# Reading the interface between a minibinder and SCD2

The target was the coiled-coil domain-containing protein SCD2, from the flowering plant group Pentapetalae, and the sequence used may be just one domain of it.

Target sequence: MDGFGNVFQACSTCIAELSLEEAEDVSFKESWLTYFWRRAKVHGVEEDIAEDRLHFWISRSATSPTSHDAVDVERGLTELRKLGIEQQIWEASRREIDQSSSLPVQYSGEEEDTTL

Starting binder, 93 residues: PSKKERAIEQGKKLLKEYKKVKKNEFNPFLFEKAVNFFMVVKDDARAAKLTRMKSLKNLRKEMMKLLKSDDEEKAMKKAIKAAKQVIKDLKKA

This is the structural model for those sequences.
């Protein structure tokens, strides 16, 4: 090869130039995504998507982060938010708690009165 | 609000939410608040010259353990303890 694979070194291999802080942020965000997709799977939320995403993020966190990973984690966090995964997990877990009836009556007037 | 004041406010919201936690209760919003507090503090510590703060390094470690833990109640308690120290240090800075 006349060096075009070599020229792409900056694009294919040297693109892994994340600063220390950027690499730490990516690694933390990969753990964040793995955690929430695992919880989604546990609580039966979006199970097919959650299984796919859990496998994906476990696989990506097994290697050192690159600039491609930095883009991917931002897209993954956006997806998590758009699908409302955290809210759905909360609703599922609240259903389990309501069946056990461990919480006092809360609602509308009481919460509003205690909000400062 | 300044970046430091925003971080302290996020920390207070985290602690307030933690006080609501009951034994054996899972609360994903508590987890979200803990992660958001850490991310805000990390960004503000760099801007506020607090990157050498040992309590922030400890909080990072406990947050990573929390994100990888199957025992969330135990891991969250340790993360909250670390967050309290970070809040204290932020107020002194």
């Amino acid at each position: 090869m006349d060096g075009f694979g070599n020229v792409f070194q900056a694009c294919s291999t040297c693109i892994a130039e994340l600063s220390l802080e950027e690499a730490e942020d990516v690694s933390f965000k990969e753990s964040w995504l793995t955690y929430f997709w695992r919880r989604a799977k546990v609580h039966g939320v979006e199970e097919d998507i959650a299984e796919d995403r859990l496998h994906f993020w476990i696989s990506r966190s097994a290697t050192s982060p690159t600039s491609h990973d930095a883009v991917d984690v931002e897209r993954g966090l956006t997806e998590l938010r758009k699908l409302g995964i955290e809210q759905q997990i909360w609703e599922a877990s609240r259903r389990e708690i309501d069946q056990s009836s461990s919480l006092p009556v809360q609602y509308s007037g009481e919460e509003e009165d205690t909000t400062l | 609000p300044s970046k430091k004041e925003r971080a302290i406010e996020q920390g207070k919201k985290l602690l307030k939410e933690y006080k609501k936690v009951k034994k054996n209760e899972f609360n994903p919003f508590l987890f979200e608040k803990a992660v958001n507090f850490f991310m805000v503090v990390k960004d503000d510590a760099r801007a506020a010259k607090l990157t050498r703060m040992k309590s922030l390094k400890n909080l990072r470690k406990e947050m990573m353990k929390l994100l990888k833990s199957d025992d969330e109640e135990k891991a969250m308690k340790k993360a909250i303890k670390a967050a309290k120290q970070v809040i204290k240090d932020l107020k002194k800075a």

The site lay on the target's helices, where aromatic residues, including F28, W32, Y35, F36 and W90, sat among charged ones such as E21, D25, K29, R39 and E86. Nothing was measured at the bench; all structures and effects on binding were computed predictions.

Every substitution was made in the binder. Each mutant was compared with its parent, the best design up to that point, and its substitutions were carried forward only where stated.

## 1. D70Y

Binder D70 sat in a loop, with no consistent target contact. When D70Y was introduced into the parent, predicted binding was weakened. The mutant could not be placed reliably on the target, and the original contacts offered no explanation.

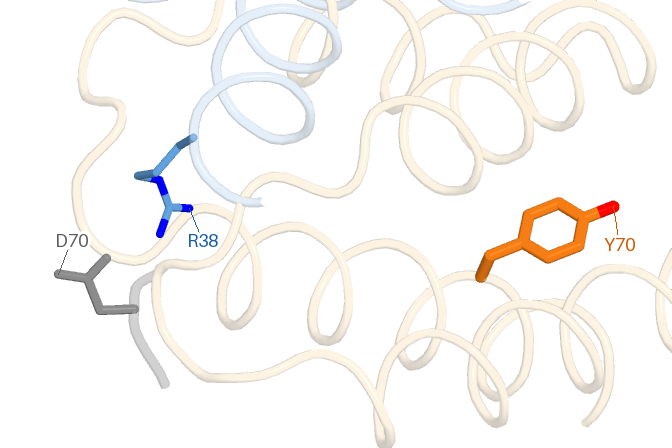
D70Y overlaid on the parent's pose near target R38, with the old side chain gray, the new one orange and the target blue. Throughout, dashed lines are the polar contacts of just the one model drawn; the description keeps to bonds found in a majority of the models.

## 2. R46Y

Binder R46, in helix 2, lay against target E21 and formed a salt bridge with it. For R46Y, predicted affinity was similar to the parent's. The tyrosine found no lasting partner, but binder R60 now touched target E24, among other adjustments. The bridge seemed dispensable or easily compensated.

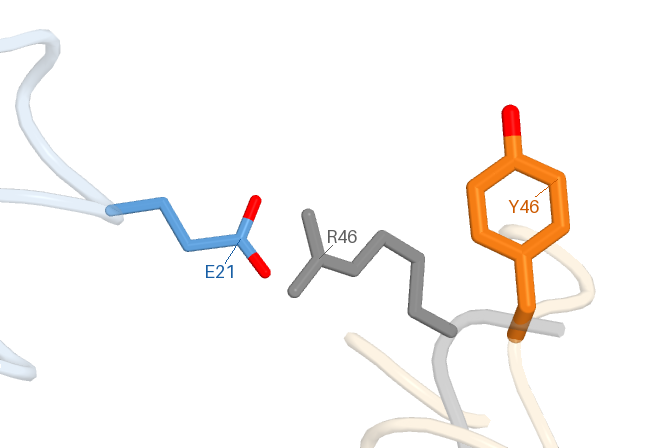
R46Y beside target E21.

## 3. F26Y/F29Y/E72R

Binder loop residue F26 touched target R39 and I89, while F29 in helix 2 touched target Q87 and W90. Binder E72, in helix 4, hydrogen-bonded to target Y35 and paired with target R39.

Built from the parent, F26Y/F29Y/E72R was predicted to be the weaker binder. Its placement was uncertain. Arginine may have repelled target R39, or the new hydroxyls may have been costly to bury.

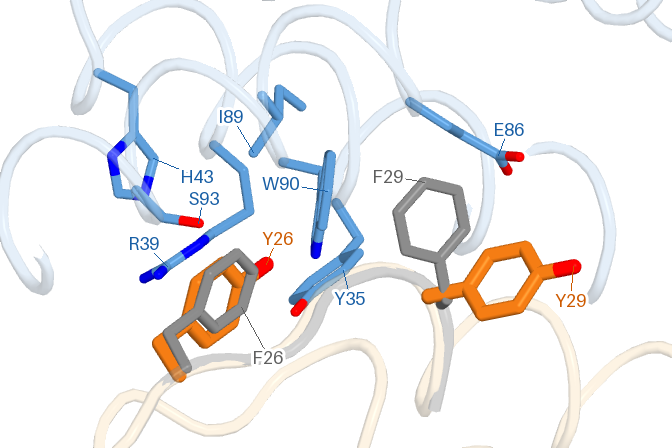
F26Y and F29Y overlaid on the parent's pose, near target R39, I89 and W90.

## 4. E25D/F31K/M64Y/E72I

Binder loop residue E25 paired with target R94 and touched target I97. Binder F31 (helix 2) met target Y35 and F36, binder M64 (helix 3) met target F28, and binder E72 held target Y35 and R39.

Once E25D/F31K/M64Y/E72I was introduced, the modelled interaction weakened greatly, leaving no dependable binding geometry. A lysine charge among aromatic rings was a plausible cause, though not an isolated one.

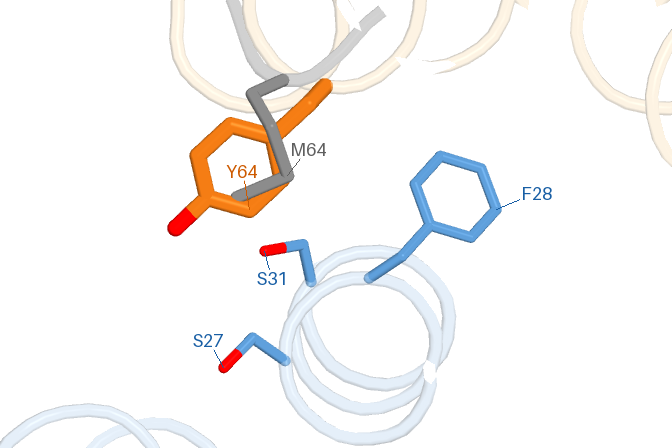
M64Y near target S27, F28 and S31.

## 5. F38L/K42A/M63V/L67D

Binder F38 (helix 2) and M63 (helix 3) rested on target F28, and binder K42 (helix 2) paired with target D25. Binder L67 (helix 3) touched target F28, S31, W32 and Y35.

Following F38L/K42A/M63V/L67D, the complex was predicted to be far less stable. Its arrangement was unresolved, but reduced packing, a lost salt bridge and a carboxylate facing aromatic rings could all have contributed.

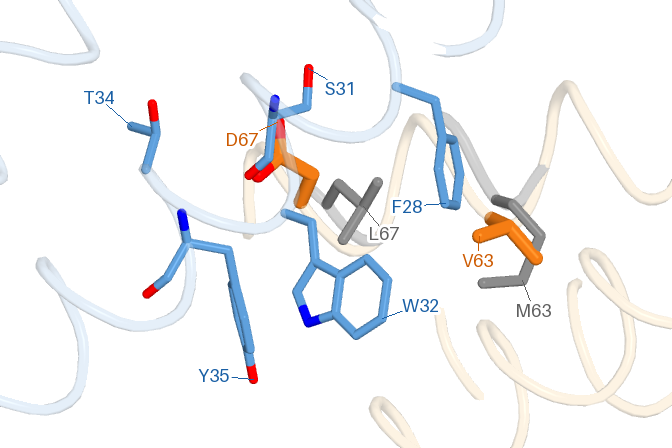
L67D and M63V overlaid on the parent's pose, near target F28, S31, W32 and Y35.

## 6. E25F/E32M/M39D

Binder E25 contacted target R94 and I97. In helix 2, binder E32 pressed against the similarly charged target E86, and binder M39 grazed target F28 and K29.

Once E25F/E32M/M39D was introduced, the design became a tighter predicted binder, and thus the new parent. Binder F25 touched target I97, and binder M32 reached target F36. Binder D39 formed a salt bridge with target K29, although it also approached the acidic target E74. Exchanging repulsion for nonpolar packing at position 32 was a reasonable explanation, but the substitutions were not tested separately.

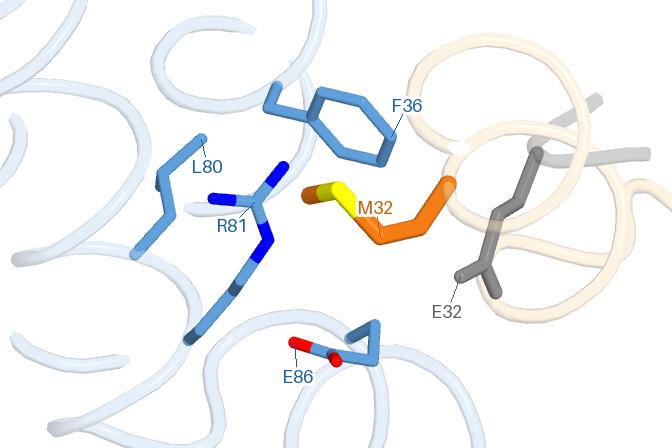
E32M among target F36, L80, R81 and E86.

## 7. N27E

Binder N27, in a loop, leaned on target W90. When N27E was introduced into the parent, predicted binding was sharply weakened. No trustworthy placement emerged. A longer, charged side chain may have been poorly accommodated beside the indole ring, or may have disturbed the loop.

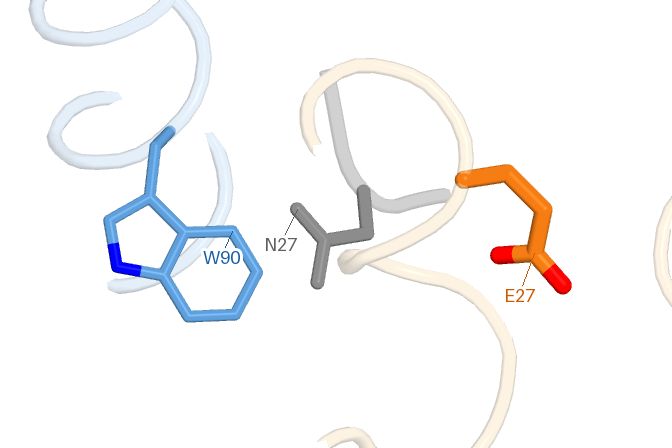
N27E overlaid on the parent's pose beside target W90.

## 8. M32L

Binder M32 rested against target F36. For M32L, predicted affinity was far lower than the parent's. Leucine touched target W32 and E86 instead, the binder shifted, and its D39 lost the bridge to target K29. Hydrophobicity alone was apparently insufficient: unbranched, flexible methionine probably reached where leucine could not.

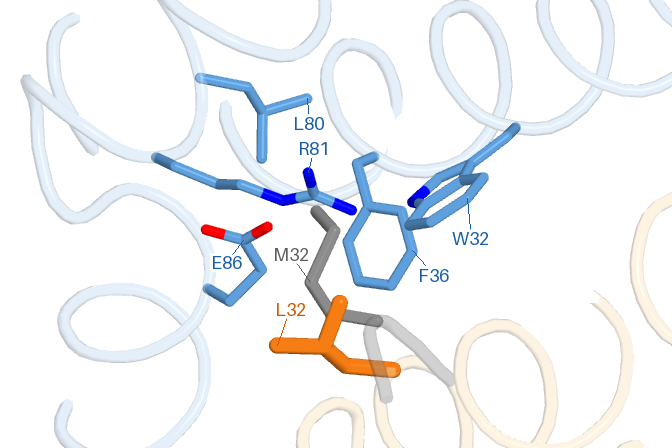
M32L among target W32, F36, L80 and E86.

## 9. F25T/P28M/K42S/L67W

Binder F25 touched target I97, and binder P28 in helix 2 touched target E86, I89 and W90. Binder K42 met target D25, and binder L67 met target S31, W32 and Y35.

The F25T/P28M/K42S/L67W mutant was predicted to be a much weaker binder than its parent. Its contacts could not be assigned. Tryptophan may have crowded the target helix, and losing proline may have altered the start of binder helix 2.

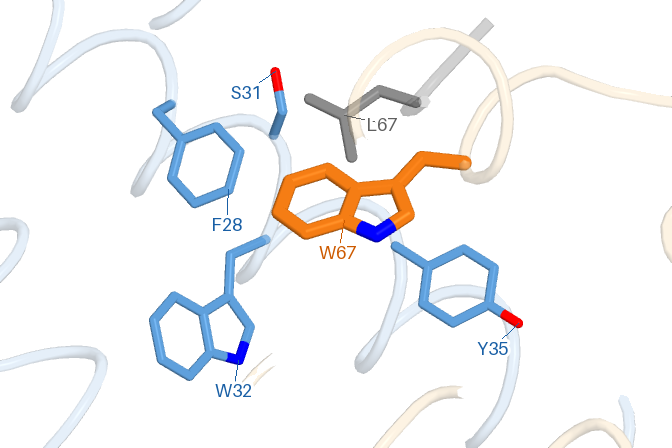
L67W near target F28, S31, W32 and Y35.

## 10. F31I/R60T/L67A

Binder F31 touched target W32, Y35 and F36. Binder R60, in helix 3, paired with target E24 and lay on target F28, while binder L67 met target S31, W32 and Y35.

Once F31I/R60T/L67A was introduced, the modelled interaction weakened. Isoleucine kept the same partners, but threonine lost the salt bridge and only brushed target F28. Alanine retained target S31 and W32, with a backbone hydrogen bond to target R38. The lost bridge and generally smaller side chains may have loosened the fit.

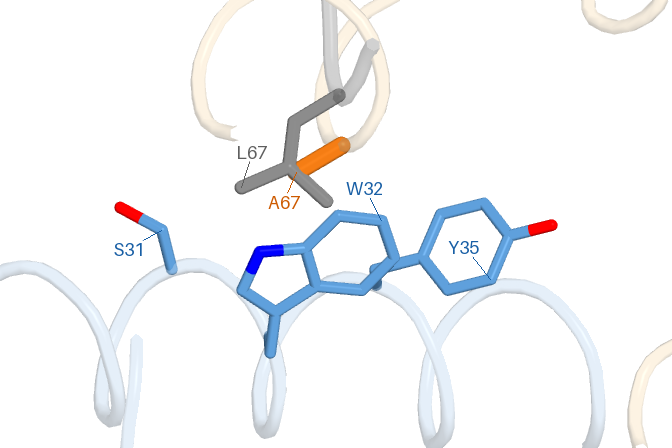
L67A near target S31, W32 and Y35.

## 11. F38V

Binder F38 lay against target F28. Following F38V, the complex was predicted to be much less stable. Valine made no consistent contact, the binder shifted, and its D39 parted from target K29. A short, beta-branched residue probably could not span the gap that the ring had filled.

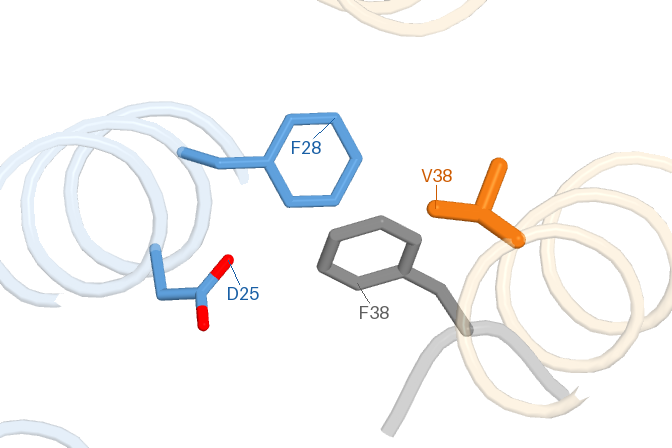
F38V near target D25 and F28.

## 12. F29I

Binder F29 touched target E86, Q87 and W90. Once F29I was introduced, the design became a far tighter predicted binder and replaced the parent.

Isoleucine kept those same partners. Elsewhere, binder M32, F38 and D39 gained contacts with target E86, D25 and R81, respectively, while binder E72 lost its polar links to target Y35 and R39. The gain belonged to this substitution alone, perhaps because a smaller nonpolar side chain let helix 2 settle more favorably.

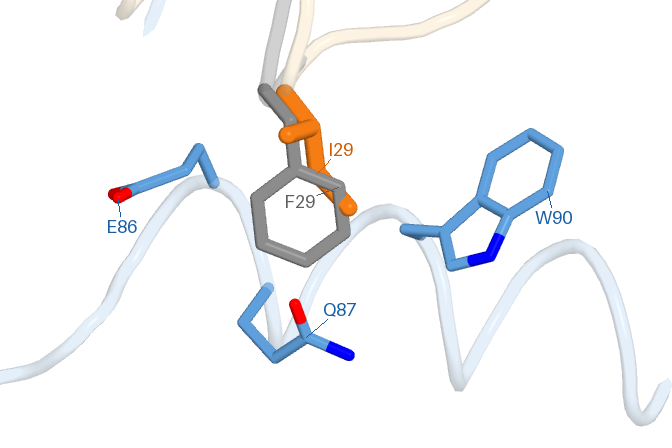
F29I against target E86, Q87 and W90.

## 13. K12E/K16A/V41H/K42R

Binder K12 and K16 (helix 1) and V41 (helix 2) had no regular target partners, whereas binder K42 bridged target E21 and D25.

When K12E/K16A/V41H/K42R was introduced into the parent, predicted binding was greatly weakened, and the binder's position became uncertain. Arginine preserved the charge but perhaps not the geometry; alternatively, the other substitutions may have disturbed the binder's fold.

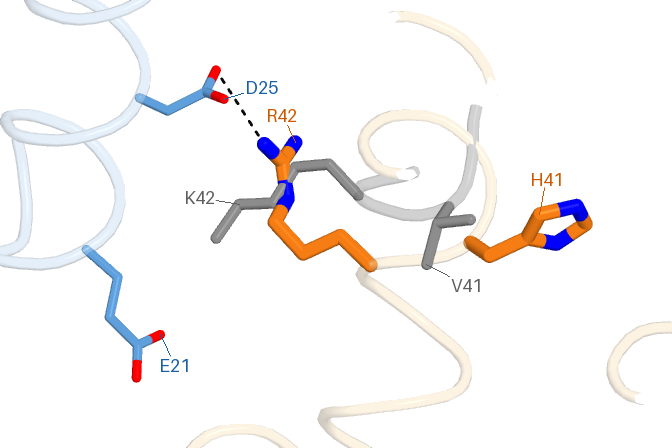
K42R and V41H near target E21 and D25.

## 14. F31I/L66F/L67A/A79V

Binder F31 touched target W32, Y35 and F36. In helix 3, binder L66 met target W32, and binder L67 met target S31, W32 and Y35. Binder A79, in helix 4, had no persistent contact.

For F31I/L66F/L67A/A79V, predicted affinity was far lower than the parent's. Isoleucine kept its partners, phenylalanine added target Y35, alanine retained only target W32, and valine stayed off the interface. Packing around the aromatic patch may have suffered, but the contacts did not single out a cause.

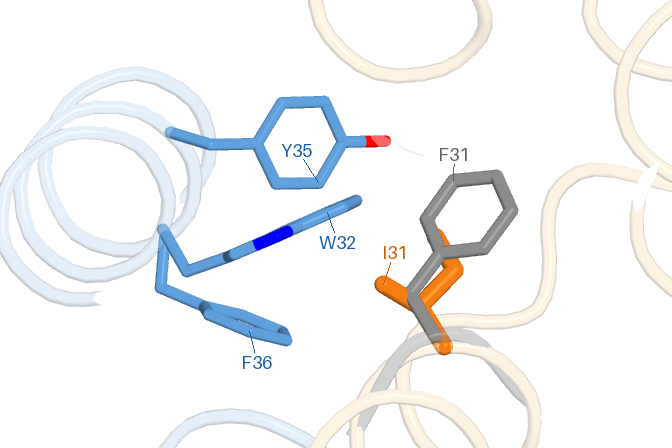
F31I against target W32, Y35 and F36.

## 15. V35L/N36T/L66F/L67A

In helix 2, binder V35 touched target W32 and L77, and binder N36 hydrogen-bonded to target R81. Binder L66 and L67 both met target W32, the latter also reaching target S31 and Y35.

Built from the parent, V35L/N36T/L66F/L67A was predicted to be much the weaker binder. Leucine traded target L77 for F28, phenylalanine added target Y35, and threonine and alanine kept their partners. Salt bridges to target R81 and E21 disappeared, suggesting that extra bulk around target W32 may have strained the wider interface.

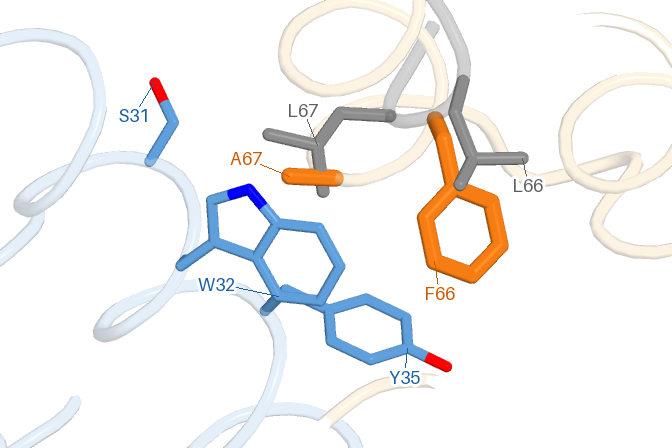
L67A and L66F near target S31, W32 and Y35.

## 16. K68A

Binder K68, in helix 3, made no sustained target contact. Once K68A was introduced, the modelled interaction persisted essentially unaltered. Alanine made none either, as expected for a position outside the interface.

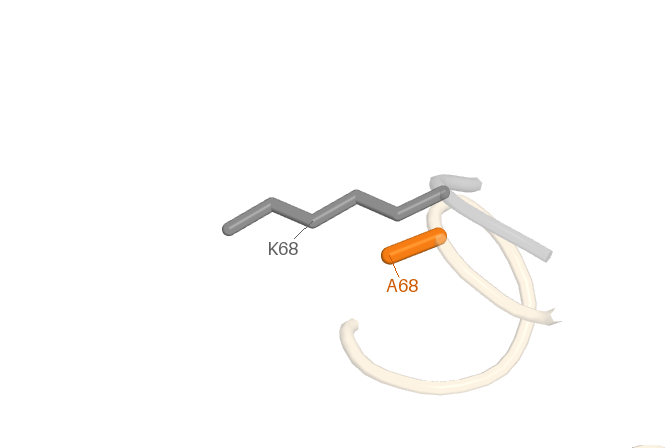
K68A, with no target residue close enough to draw.

## 17. F25E

In this parent, binder F25 no longer touched the target consistently. Following F25E, the complex was predicted to be far less stable. Glutamate touched target I97, but the binder shifted: its P28 and I29 lost target E86, and its I29 also lost target Q87. The loop may therefore have influenced how helix 2 was seated.

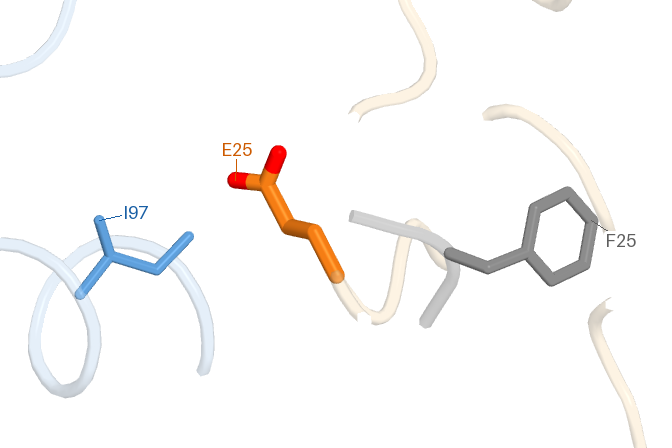
F25E near target I97, with the parent overlaid on the new pose.

## 18. P28L/I29A/D39E/R46Q

Binder P28 and I29 together covered target E86, Q87, I89 and W90. Binder D39 bridged target K29 and R81, while binder R46 had no regular partner.

Once P28L/I29A/D39E/R46Q was introduced, the design became a far weaker predicted binder, without a reliable placement. Disrupted packing around target W90 was a likely contributor, since alanine offers much less surface than isoleucine.

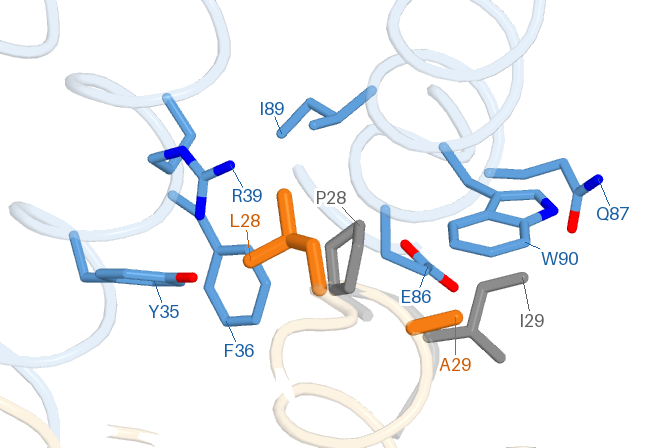
P28L and I29A overlaid on the parent's pose, near target E86, Q87, I89 and W90.

## 19. F25E/D39M/L67A/K68A

Binder F25 and K68 lacked lasting contacts. Binder D39 bridged target K29 and R81 but lay near target E74, and binder L67 touched target S31, W32 and Y35.

When F25E/D39M/L67A/K68A was introduced into the parent, predicted binding was improved, and the mutant was kept. Binder E25 grazed target W90, binder M39 lay against target K29 and L77, and binder A67 retained target S31 and W32. Binder A68 stayed clear, while binder R46 gained a bridge to target D25.

Methionine may have helped by replacing a charge in mixed surroundings with nonpolar packing, although its effect was not isolated. F25E had been very harmful alone, and L67A had appeared only in weaker mutants, so their effects probably depended on the accompanying residues.

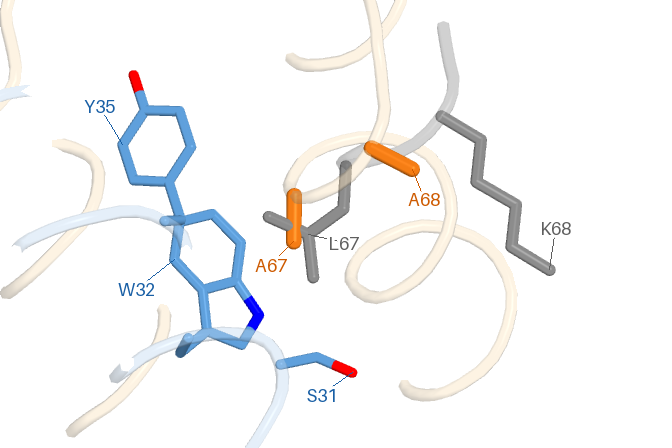
L67A and K68A near target S31, W32 and Y35.

## What this target wanted from a binder

Mutant 19 was the best design overall, with far better predicted binding than the start and a confidently modelled interface. Because binder positions 25 and 39 had reverted, its net change was F29I/E32M/L67A/K68A.

Final sequence: PSKKERAIEQGKKLLKEYKKVKKNEFNPILFMKAVNFFMVVKDDARAAKLTRMKSLKNLRKEMMKLAASDDEEKAMKKAIKAAKQVIKDLKKA

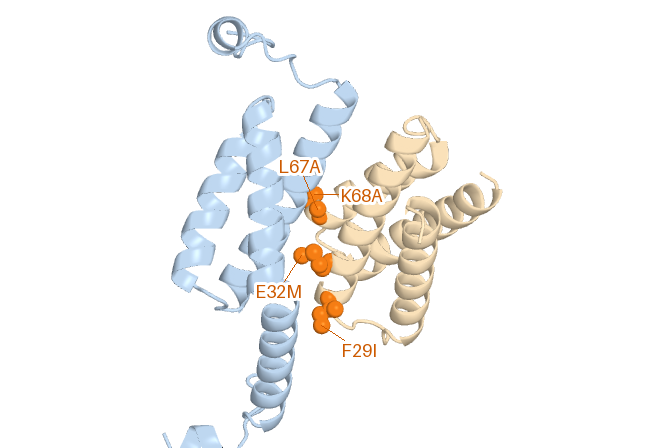
The final complex, with the target pale blue, the binder pale orange and side chains that differ from the start as orange spheres.

The predictions favored a closely fitted nonpolar face on binder helix 2. The clearest preferences were isoleucine over phenylalanine at 29, against target W90; methionine over leucine at 32, against target F36; and phenylalanine over valine at 38, against target F28. Binder F26, P28, F31, V35 and M39 extended that surface, though they were varied only in combinations. From helix 3, binder M63, M64, L66 and A67 covered target F28, S31 and W32.

Around this core, the favored design used complementary charges: binder K42 and R46 toward the acidic patch of target E21 and D25, and binder E72 toward target R39. Some of these pairings appeared expendable.

The predictions argued against glutamate at binder position 27, tyrosine at 70 and, less directly, an acid facing target E86 or added charge or bulk against the aromatic patch. Overall, they favored side chains of suitable shape and reach over those that were merely large or hydrophobic.